The target is a DUF3870 domain-containing protein from Clostridia, or possibly one domain of it.

Target sequence: MKRMDGRILVGGSAKPPKEVTVYQTMTVQLLIDTETNCIVETNFNLLSPLTQACLEELVNGYCLNDSLEPLFKEIKEKICLSTTGALIRAIKNAVERYKERALNLD

Starting antibody Fv, numbered sequentially along each chain: VH: EVQLVESGGGLVQPGGSLRLSCAASGFTFDDRRTHWVRQAPGKGLEWVAAIDHITGDTYYADSVKGRFTISADTSKNTAYLQMNSLRAEDTAVYYCSRYSLEYKGWVWGQGTLVTVSS VL: DIQMTQSPSSLSASVGDRVTITCRASQDIYRFFAWYQQKPGKAPKLLIYSATNLQSGVPSRFSGSRSGTDFTLTISSLQPEDFATYYCQQYYDKPLTFGQGTKVEIK

Co-folded model of the target and the binder:
């Protein structure tokens, strides 16, 4: 099994607008390559396969050593959903968890 | 400040052995792998081997499996490539490379030439 | 293994020309992709990482783009110091693999 080779899974959550269904929390998982600090795979709960595939094209391979603002700008421009703000916040929170893990290991 | 220096190259006969070293400085403990990449004269780049400094796992290109062994000494911040049963097609400049989080990219040494010839 | 097919193998251009080099991956590698410049007797120099990100100290005339598994390096106005060989690289999975190289020569 090579999926986890040099990689860790982190999660982040954010609340979507109140008009969204019974689910109040958007959750993302990021598989991050610790050699390069780049996102390998991305998964969100509550997304259609089409939306998931589009987000993968934008997010997979993005390097966390760089500012996330260009990524978030591209998501806002290309992913026009009522949940887009929550998707971005969930990613931001997952990345923060990744960075906090690195500090705690030291 | 991040530097890699290869050494140990030279002339060797077919079937012979040679050991390369890759000394690293300026890297932090969160660096994960050292890679060896070679370039035959006038040719492109070919990945050869890697070692994961955290787990000790090793990886090899099919062209060198069973003949080359990668290792590391973390106390010396140095990786090694033991090359046995050398063939003419192993003639190349051998580079080591590591991903640097500080540099935000792949760092390469200057290379060391290995010539396998009668 | 992930094959990287680079084209053209060589090109001739004049100072000031717009130069485009392409690389295709044999499978989806997302943004785990880099461009290198190499001059004779020197180690490869990283130009672009994460498919589109310009490395620190690299002139802004260099840019990278990605469309699916197709990657492009563009030099907007070729300079004398840009005559070199260029390589693409994937680092999505092992073995790491490189394109065959594109030699950029003065016309």
């Amino acid at each position: 099994m090579k999926r986890m080779d040099g990689r860790i899974l982190v999660g982040g959550s954010a609340k979507p607008p109140k008009e969204v269904t019974v689910y109040q929390t958007m959750t993302v998982q990021l598989l991050i390559d610790t050699e390069t600090n780049c996102i390998v795979e991305t998964n969100f709960n509550l997304l259609s396969p089409l939306t998931q595939a589009c987000l993968e094209e934008l997010v997979n391979g993005y390097c966390l050593n760089d500012s996330l603002e260009p990524l978030f700008k591209e998501i806002k421009e290309k992913i026009c959903l009522s949940t887009t703000g929550a998707l971005i916040r969930a990613i931001k929170n997952a990345v923060e968890r990744y960075k906090e893990r690195a500090l705690n290991l030291d | 400040e991040v530097q890699l220096v290869e050494s140990g190259g030279g002339l060797v006969q077919p079937g012979g052995s040679l050991r390369l070293s890759c000394a690293a400085s300026g890297f932090t403990f969160d660096d994960r792998r050292t890679h060896w990449v070679r370039q035959a004269p006038g040719k492109g780049l070919e990945w050869v081997a890697a070692i994961d400094h955290i787990t000790g796992d090793t990886y090899y290109a099919d062209s060198v499996k069973g003949r080359f062994t990668i290792s590391a000494d973390t106390s010396k911040n140095t990786a090694y490539l033991q090359m046995n049963s050398l063939r003419a097609e192993d003639t190349a400049v051998y580079y080591c490379s590591r991903y640097s989080l500080e540099y935000k990219g792949w760092v390469w040494g200057q290379g060391t030439l290995v010539t396998v010839s009668s | 293994d992930i094959q990287m097919t680079q084209s053209p193998s060589s090109l001739s251009a004049s100072v000031g020309d717009r130069v485009t080099i392409t690389c295709r991956a044999s499978q989806d590698i997302y943004r785990f992709f880099a461009w290198y410049q190499q001059k004779p007797g020197k180690a490869p120099k990283l130009l672009i990482y994460s498919a589109t990100n310009l490395q620190s100290g690299v002139p802004s005339r260099f840019s990278g783009s990605r469309s699916g598994t197709d990657f492009t390096l563009t030099i907007s106005s070729l300079q004398p110091e840009d005559f070199a060989t260029y390589y693409c690289q994937q680092y999505y999975d092992k073995p790491l693999t490189f394109g065959q190289g594109t030699k950029v020569e003065i016309k």

All structures and effects described here come from computer prediction, and none has been confirmed by experiment.

The first step puts leucine in place of VL Phe32, in CDR-L1, and predicted binding is much stronger. Phenylalanine lies across the target's Cys38, Ile39, Val40 and Gly61, while leucine keeps only Cys38 and Gly61. VL Arg31 gains a hydrogen bond to the backbone of target Leu58 and VL Asp93 a salt bridge to target Arg7, though VL Tyr49 loses its hydrogen bond to target Asp66. The smaller hydrophobic side chain may let its neighbors settle closer. This design becomes the incumbent.

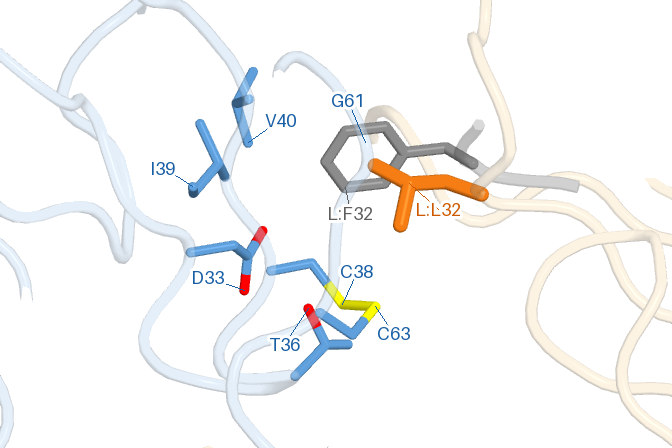
Leucine in place of VL Phe32 near target Cys38, Ile39, Val40 and Gly61, with the old side chain gray, the new one orange and target residues blue. Each close-up shows one of several predicted models, with close polar atoms joined by dashes; a bond that most other predictions lack is treated as absent in the text.

Next door, leucine in place of VL Phe33 is predicted to be harmless. Neither residue makes lasting contact with the target, so the same substitution matters far less one position along. The incumbent stays.

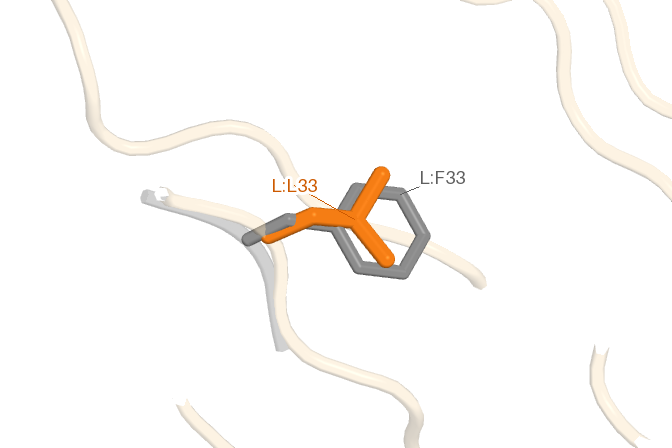
Leucine in place of VL Phe33, with no target residue close enough to draw.

Threonine in place of VL Asn53, in CDR-L2, is predicted to impair binding. The asparagine amide hydrogen-bonds to target Asp66, whereas threonine makes no persistent contact, and VL Asp93 also leaves target Met1. Threonine is polar too, but probably too short to reach the carboxylate. Asparagine is retained.

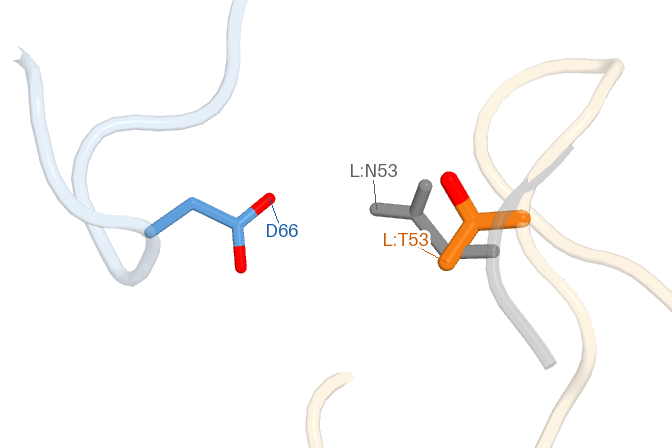
Threonine in place of VL Asn53, beside target Asp66.

Lysine in place of VL Leu32 brings a large predicted loss. Leucine rests against target Cys38 and Gly61; with lysine, the complex cannot be modelled reliably, so there are no new contacts to compare. A likely cause is the cost of burying a charge against this largely nonpolar patch. Leucine stays.

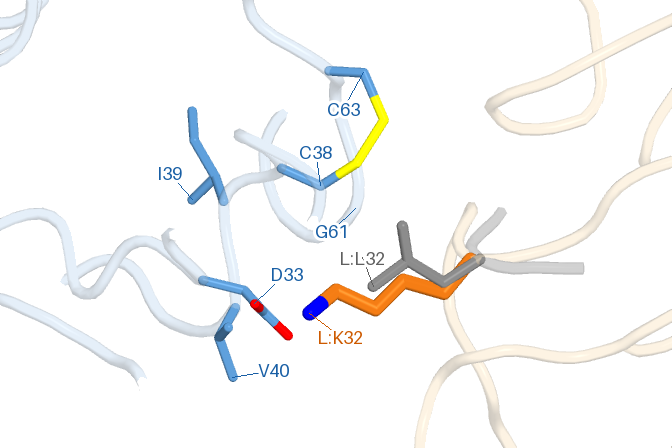
Lysine in place of VL Leu32, near target Cys38, Val40 and Gly61.

The next step combines asparagine in place of VH Arg33, threonine in place of VH Leu101 and asparagine in place of VL Tyr91, and is predicted to bind worse. At VH 33, a salt bridge to target Glu35 becomes a neutral hydrogen bond. VH Thr101 touches target Asn65 but gives up leucine's contact with Thr36 and Asn37, and VL 91 loses its faint touch on target Thr36. VL Tyr49 regains its bond to target Asp66. Thinner coverage of the target's Glu35 to Asn37 stretch may explain the loss, but no single mutation can be blamed, and none is kept.

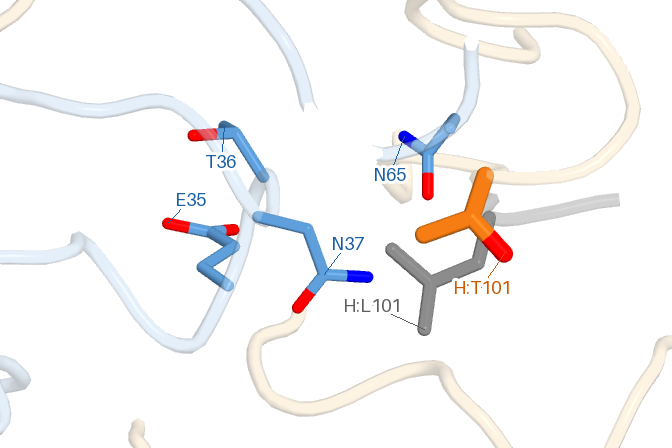
Threonine in place of VH Leu101, near target Thr36, Asn37 and Asn65.

With histidine in place of VL Arg31, predicted binding is weaker. Arginine donates a hydrogen bond to the backbone of target Leu58 and lies along Gly61 and Tyr62. Histidine only grazes target Asn60 and Gly61, which suggests that this position needs arginine's reach. The incumbent is unchanged.

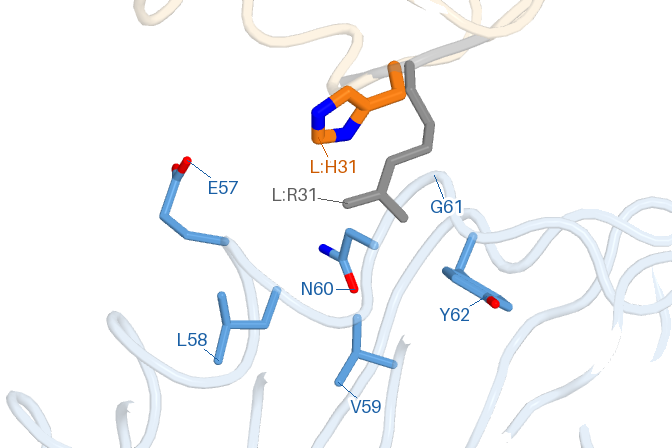
Histidine in place of VL Arg31, near target Leu58, Asn60, Gly61 and Tyr62.

Serine in place of VH Tyr99, in CDR-H3, is predicted to be very harmful. The tyrosine sits against target Glu35 and Thr36, and the serine variant yields no trustworthy binding arrangement. Removing the ring probably takes away a broad supporting surface for this target loop. Tyrosine remains.

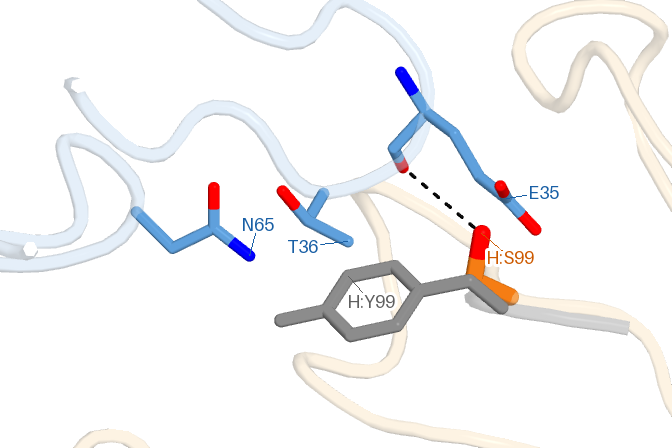
Serine in place of VH Tyr99, near target Glu35 and Thr36.

Glutamine in place of VH Lys104, lysine in place of VL Arg31 and phenylalanine in place of VL Leu32 together give a predicted loss. VH Gln104 still touches target Asn65 but lacks lysine's hydrogen bond to that residue's backbone and its salt bridge to Asp66. VL Lys31 keeps target Gly61 while losing Leu58 and Tyr62. VL Phe32 recovers target Ile39 and Val40, and the bridge from VL Asp93 to target Arg7 disappears. This fits the earlier preference for leucine, although the effects cannot be separated. The incumbent holds.

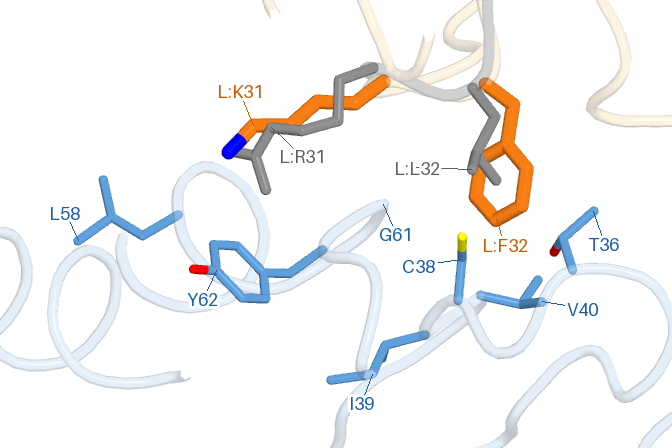
Phenylalanine in place of VL Leu32 and lysine in place of VL Arg31, near target Cys38, Val40, Leu58 and Gly61.

Histidine in place of VH Lys104, in CDR-H3, is predicted to improve binding. Lysine's bonds to target Asn65 and Asp66 give way to a light touch on Asp66. VH His35 gains contact with target Glu35, while VL Arg31 leaves target Tyr62 and VL Asp93 leaves target Met1. These contacts do not explain the gain, though they suggest the lysine salt bridge is dispensable. The histidine design becomes the incumbent.

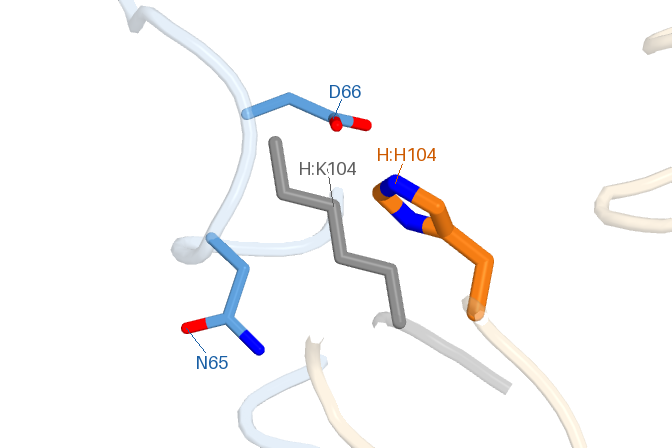
Histidine in place of VH Lys104, beside target Asn65 and Asp66.

The following step introduces lysine in place of VH Arg32, phenylalanine in place of VH Trp106 and valine in place of VL Leu32, and the result is predicted to bind better. VH Lys32 keeps the contact with target Thr34 without arginine's close approach to the like-charged target Arg101. VH Phe106 only brushes target Glu35, where tryptophan made fuller contact. VL Val32 keeps target Gly61 but not Cys38, and the backbone of VL Tyr92 loses its hydrogen bond to target Arg7. Less repulsion or less crowding could be responsible, but credit belongs to the set. All three mutations pass into the new incumbent.

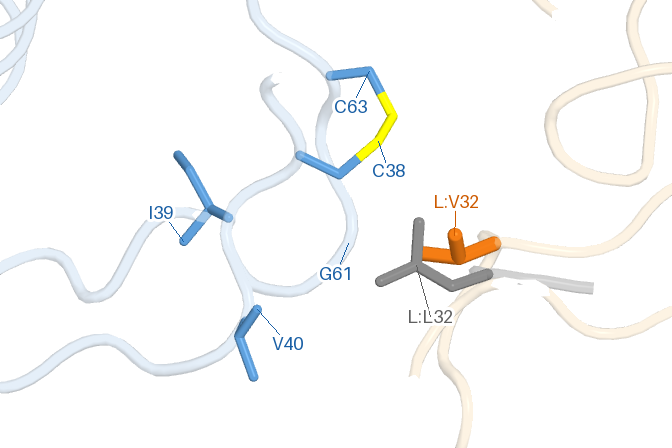
Valine in place of VL Leu32, near target Cys38, Val40 and Gly61.

Glutamate in place of VL Tyr30, in CDR-L1, is predicted to impair binding severely. Tyrosine both rests on target Asn60 and hydrogen-bonds to it; glutamate touches Asn60 and Gly61 without that bond. VL Arg31 picks up the backbone of target Asn60, but VH Leu101 and VH His104 lose the hydrogen bonds they make to target Asn65 in the incumbent. Losing the tyrosine may therefore shift the wider interface. The mutation is dropped.

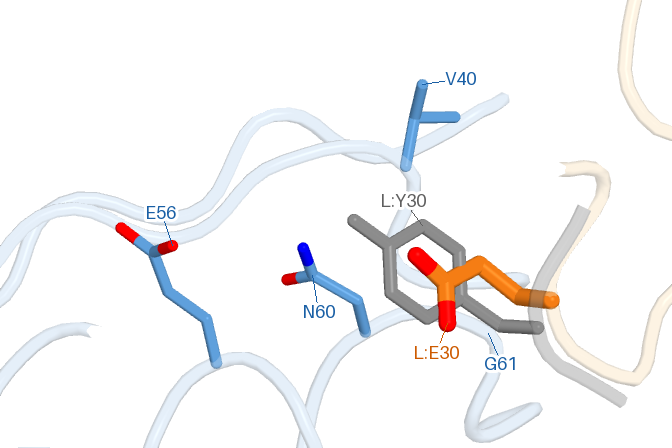
Glutamate in place of VL Tyr30, near target Glu56, Asn60 and Gly61.

Leucine in place of VL Tyr30 also gives much weaker predicted binding. It touches target Val40, Asn60 and Gly61 but cannot form the side-chain hydrogen bond, and among other shifts VL Tyr92 loses its bond to the backbone of target Val40. Since neither an acidic nor an aliphatic residue substitutes, the position seems to want tyrosine's ring and hydroxyl, whose separate roles are untested. Tyrosine stays.

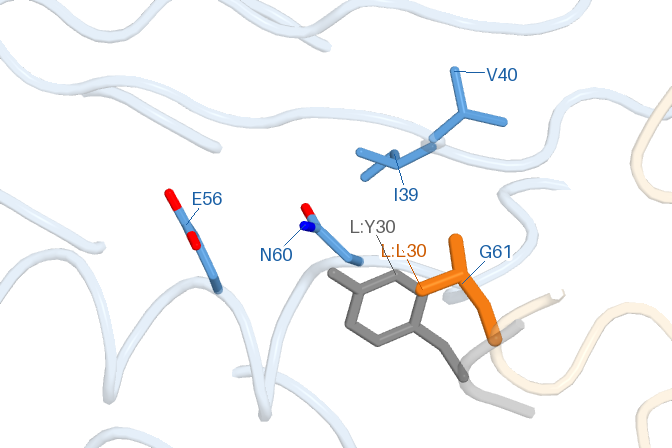
Leucine in place of VL Tyr30, near target Val40, Asn60 and Gly61.

Phenylalanine in place of VH Tyr59, in CDR-H2, leaves predicted binding about the same. Both rings lie against target Met1, and phenylalanine also touches Asp5. The hydroxyl makes no bond to the target in the incumbent, which may be why it is expendable. The incumbent stands.

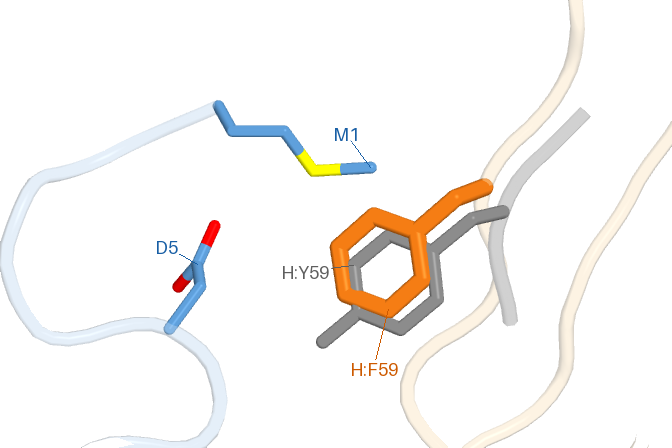
Phenylalanine in place of VH Tyr59, near target Met1 and Asp5.

Tyrosine in place of VH Phe29, proline in place of VL Lys94 and alanine in place of VL Pro95 are together predicted to be harmless. VH 29 stays clear of the target, and both new CDR-L3 residues touch target Met1. Lysine's salt bridges to target Asp33 and Glu35 vanish, but VH Arg33 takes over both and also hydrogen-bonds to the backbone of target Gly6. The acidic patch thus appears to accept a positive partner from either chain. None of these mutations is carried forward.

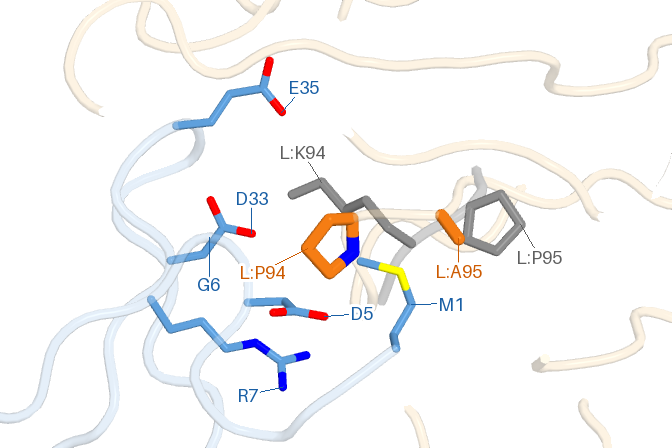
Proline in place of VL Lys94 and alanine in place of VL Pro95, near target Met1, Asp33 and Glu35.

On its own, tyrosine in place of VH Phe29, in CDR-H1, has no clear effect on predicted binding. Phenylalanine has no stable target contact and tyrosine only skims target Asp106, consistent with a peripheral position. The incumbent remains.

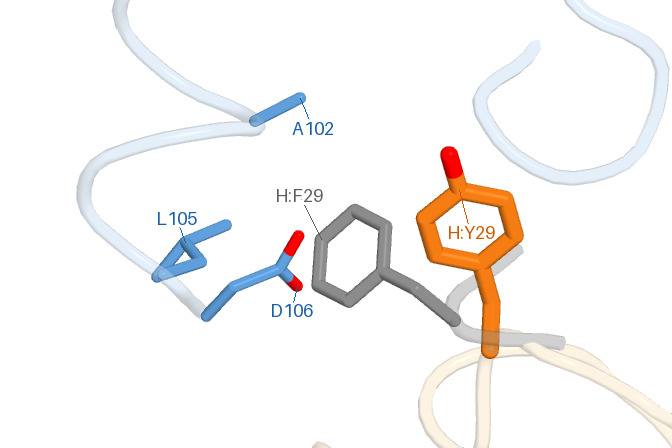
Tyrosine in place of VH Phe29, near target Leu105 and Asp106.

A step with lysine in place of VH Tyr99, phenylalanine in place of VH Leu101 and leucine in place of VL Val32 is predicted to bind far worse. VH Lys99 keeps target Thr36 but loses Glu35, despite its complementary charge. VH Phe101 still touches target Asn65 but loses Thr36, Asn37 and the backbone hydrogen bond to Asn65. VL Leu32 regains target Cys38, and the salt bridge to target Glu35 passes from VL Lys94 to VH Arg33. Because leucine served well at VL 32 earlier, the CDR-H3 mutations are the likelier cause, though neither is isolated. The set is rejected.

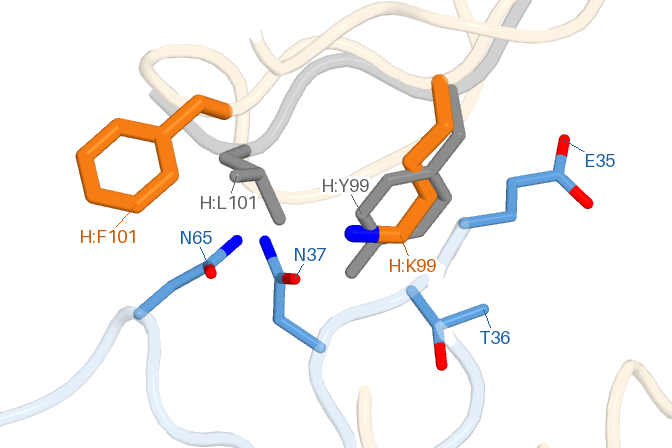
Phenylalanine in place of VH Leu101 and lysine in place of VH Tyr99, near target Glu35, Thr36, Asn37 and Asn65.

Methionine in place of VH Ile54, in CDR-H2, is predicted to be neutral. Neither hydrophobic side chain engages the target consistently, and isoleucine is retained.

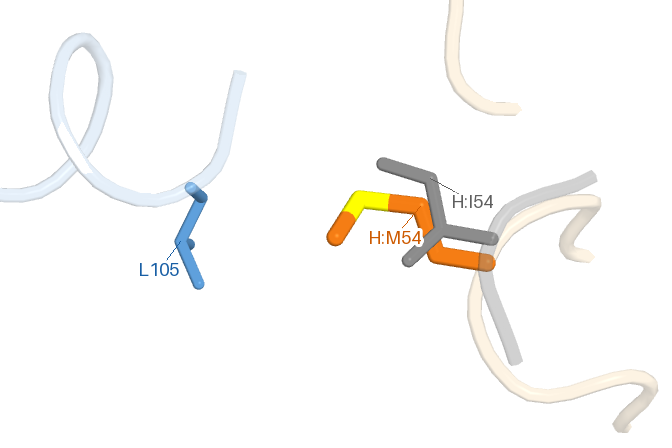
Methionine in place of VH Ile54, near target Leu105.

The best design overall carries lysine in place of VH Arg32, histidine in place of VH Lys104, phenylalanine in place of VH Trp106 and valine in place of VL Phe32. It is predicted to bind far better than the start, with a confidently modelled interface.

Final sequence: VH: EVQLVESGGGLVQPGGSLRLSCAASGFTFDDKRTHWVRQAPGKGLEWVAAIDHITGDTYYADSVKGRFTISADTSKNTAYLQMNSLRAEDTAVYYCSRYSLEYHGFVWGQGTLVTVSS VL: DIQMTQSPSSLSASVGDRVTITCRASQDIYRVFAWYQQKPGKAPKLLIYSATNLQSGVPSRFSGSRSGTDFTLTISSLQPEDFATYYCQQYYDKPLTFGQGTKVEIK

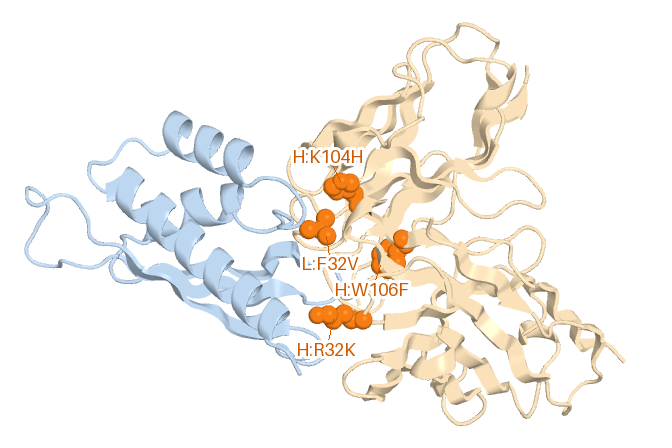
The final complex, with the target pale blue, the binder pale orange and side chains that differ from the start as orange spheres.

Around the target's Leu58 to Tyr62 stretch, the predictions favor a precise CDR-L1: tyrosine at VL 30 to bond with Asn60, arginine at VL 31 to reach the Leu58 backbone, and a compact aliphatic residue at VL 32 over Gly61. They disfavor phenylalanine and especially lysine at VL 32, histidine at VL 31, and glutamate or leucine at VL 30.

At target Glu35 to Asn37, they favor keeping the ring of VH Tyr99 and, on evidence from combined mutations only, VH Leu101, with VH His35 bonding to Glu35. Beside target Asn65 and Asp66, histidine is preferred to lysine at VH 104 and hydrogen-bonds to both in the final model. Asparagine is preferred to threonine at VL 53, although its bond to Asp66 does not persist in that model.

The modelled interface also pairs VL Asp93 with target Arg7, and target Asp33 and Glu35 with a positive side chain, either VL Lys94 or VH Arg33. VH 29, VH 54, VH 59 and VL 33 tolerate the conservative changes tried, with no predicted gain. Overall, the predictions favor well-sized side chains and specific hydrogen bonds over simply adding bulk or charge.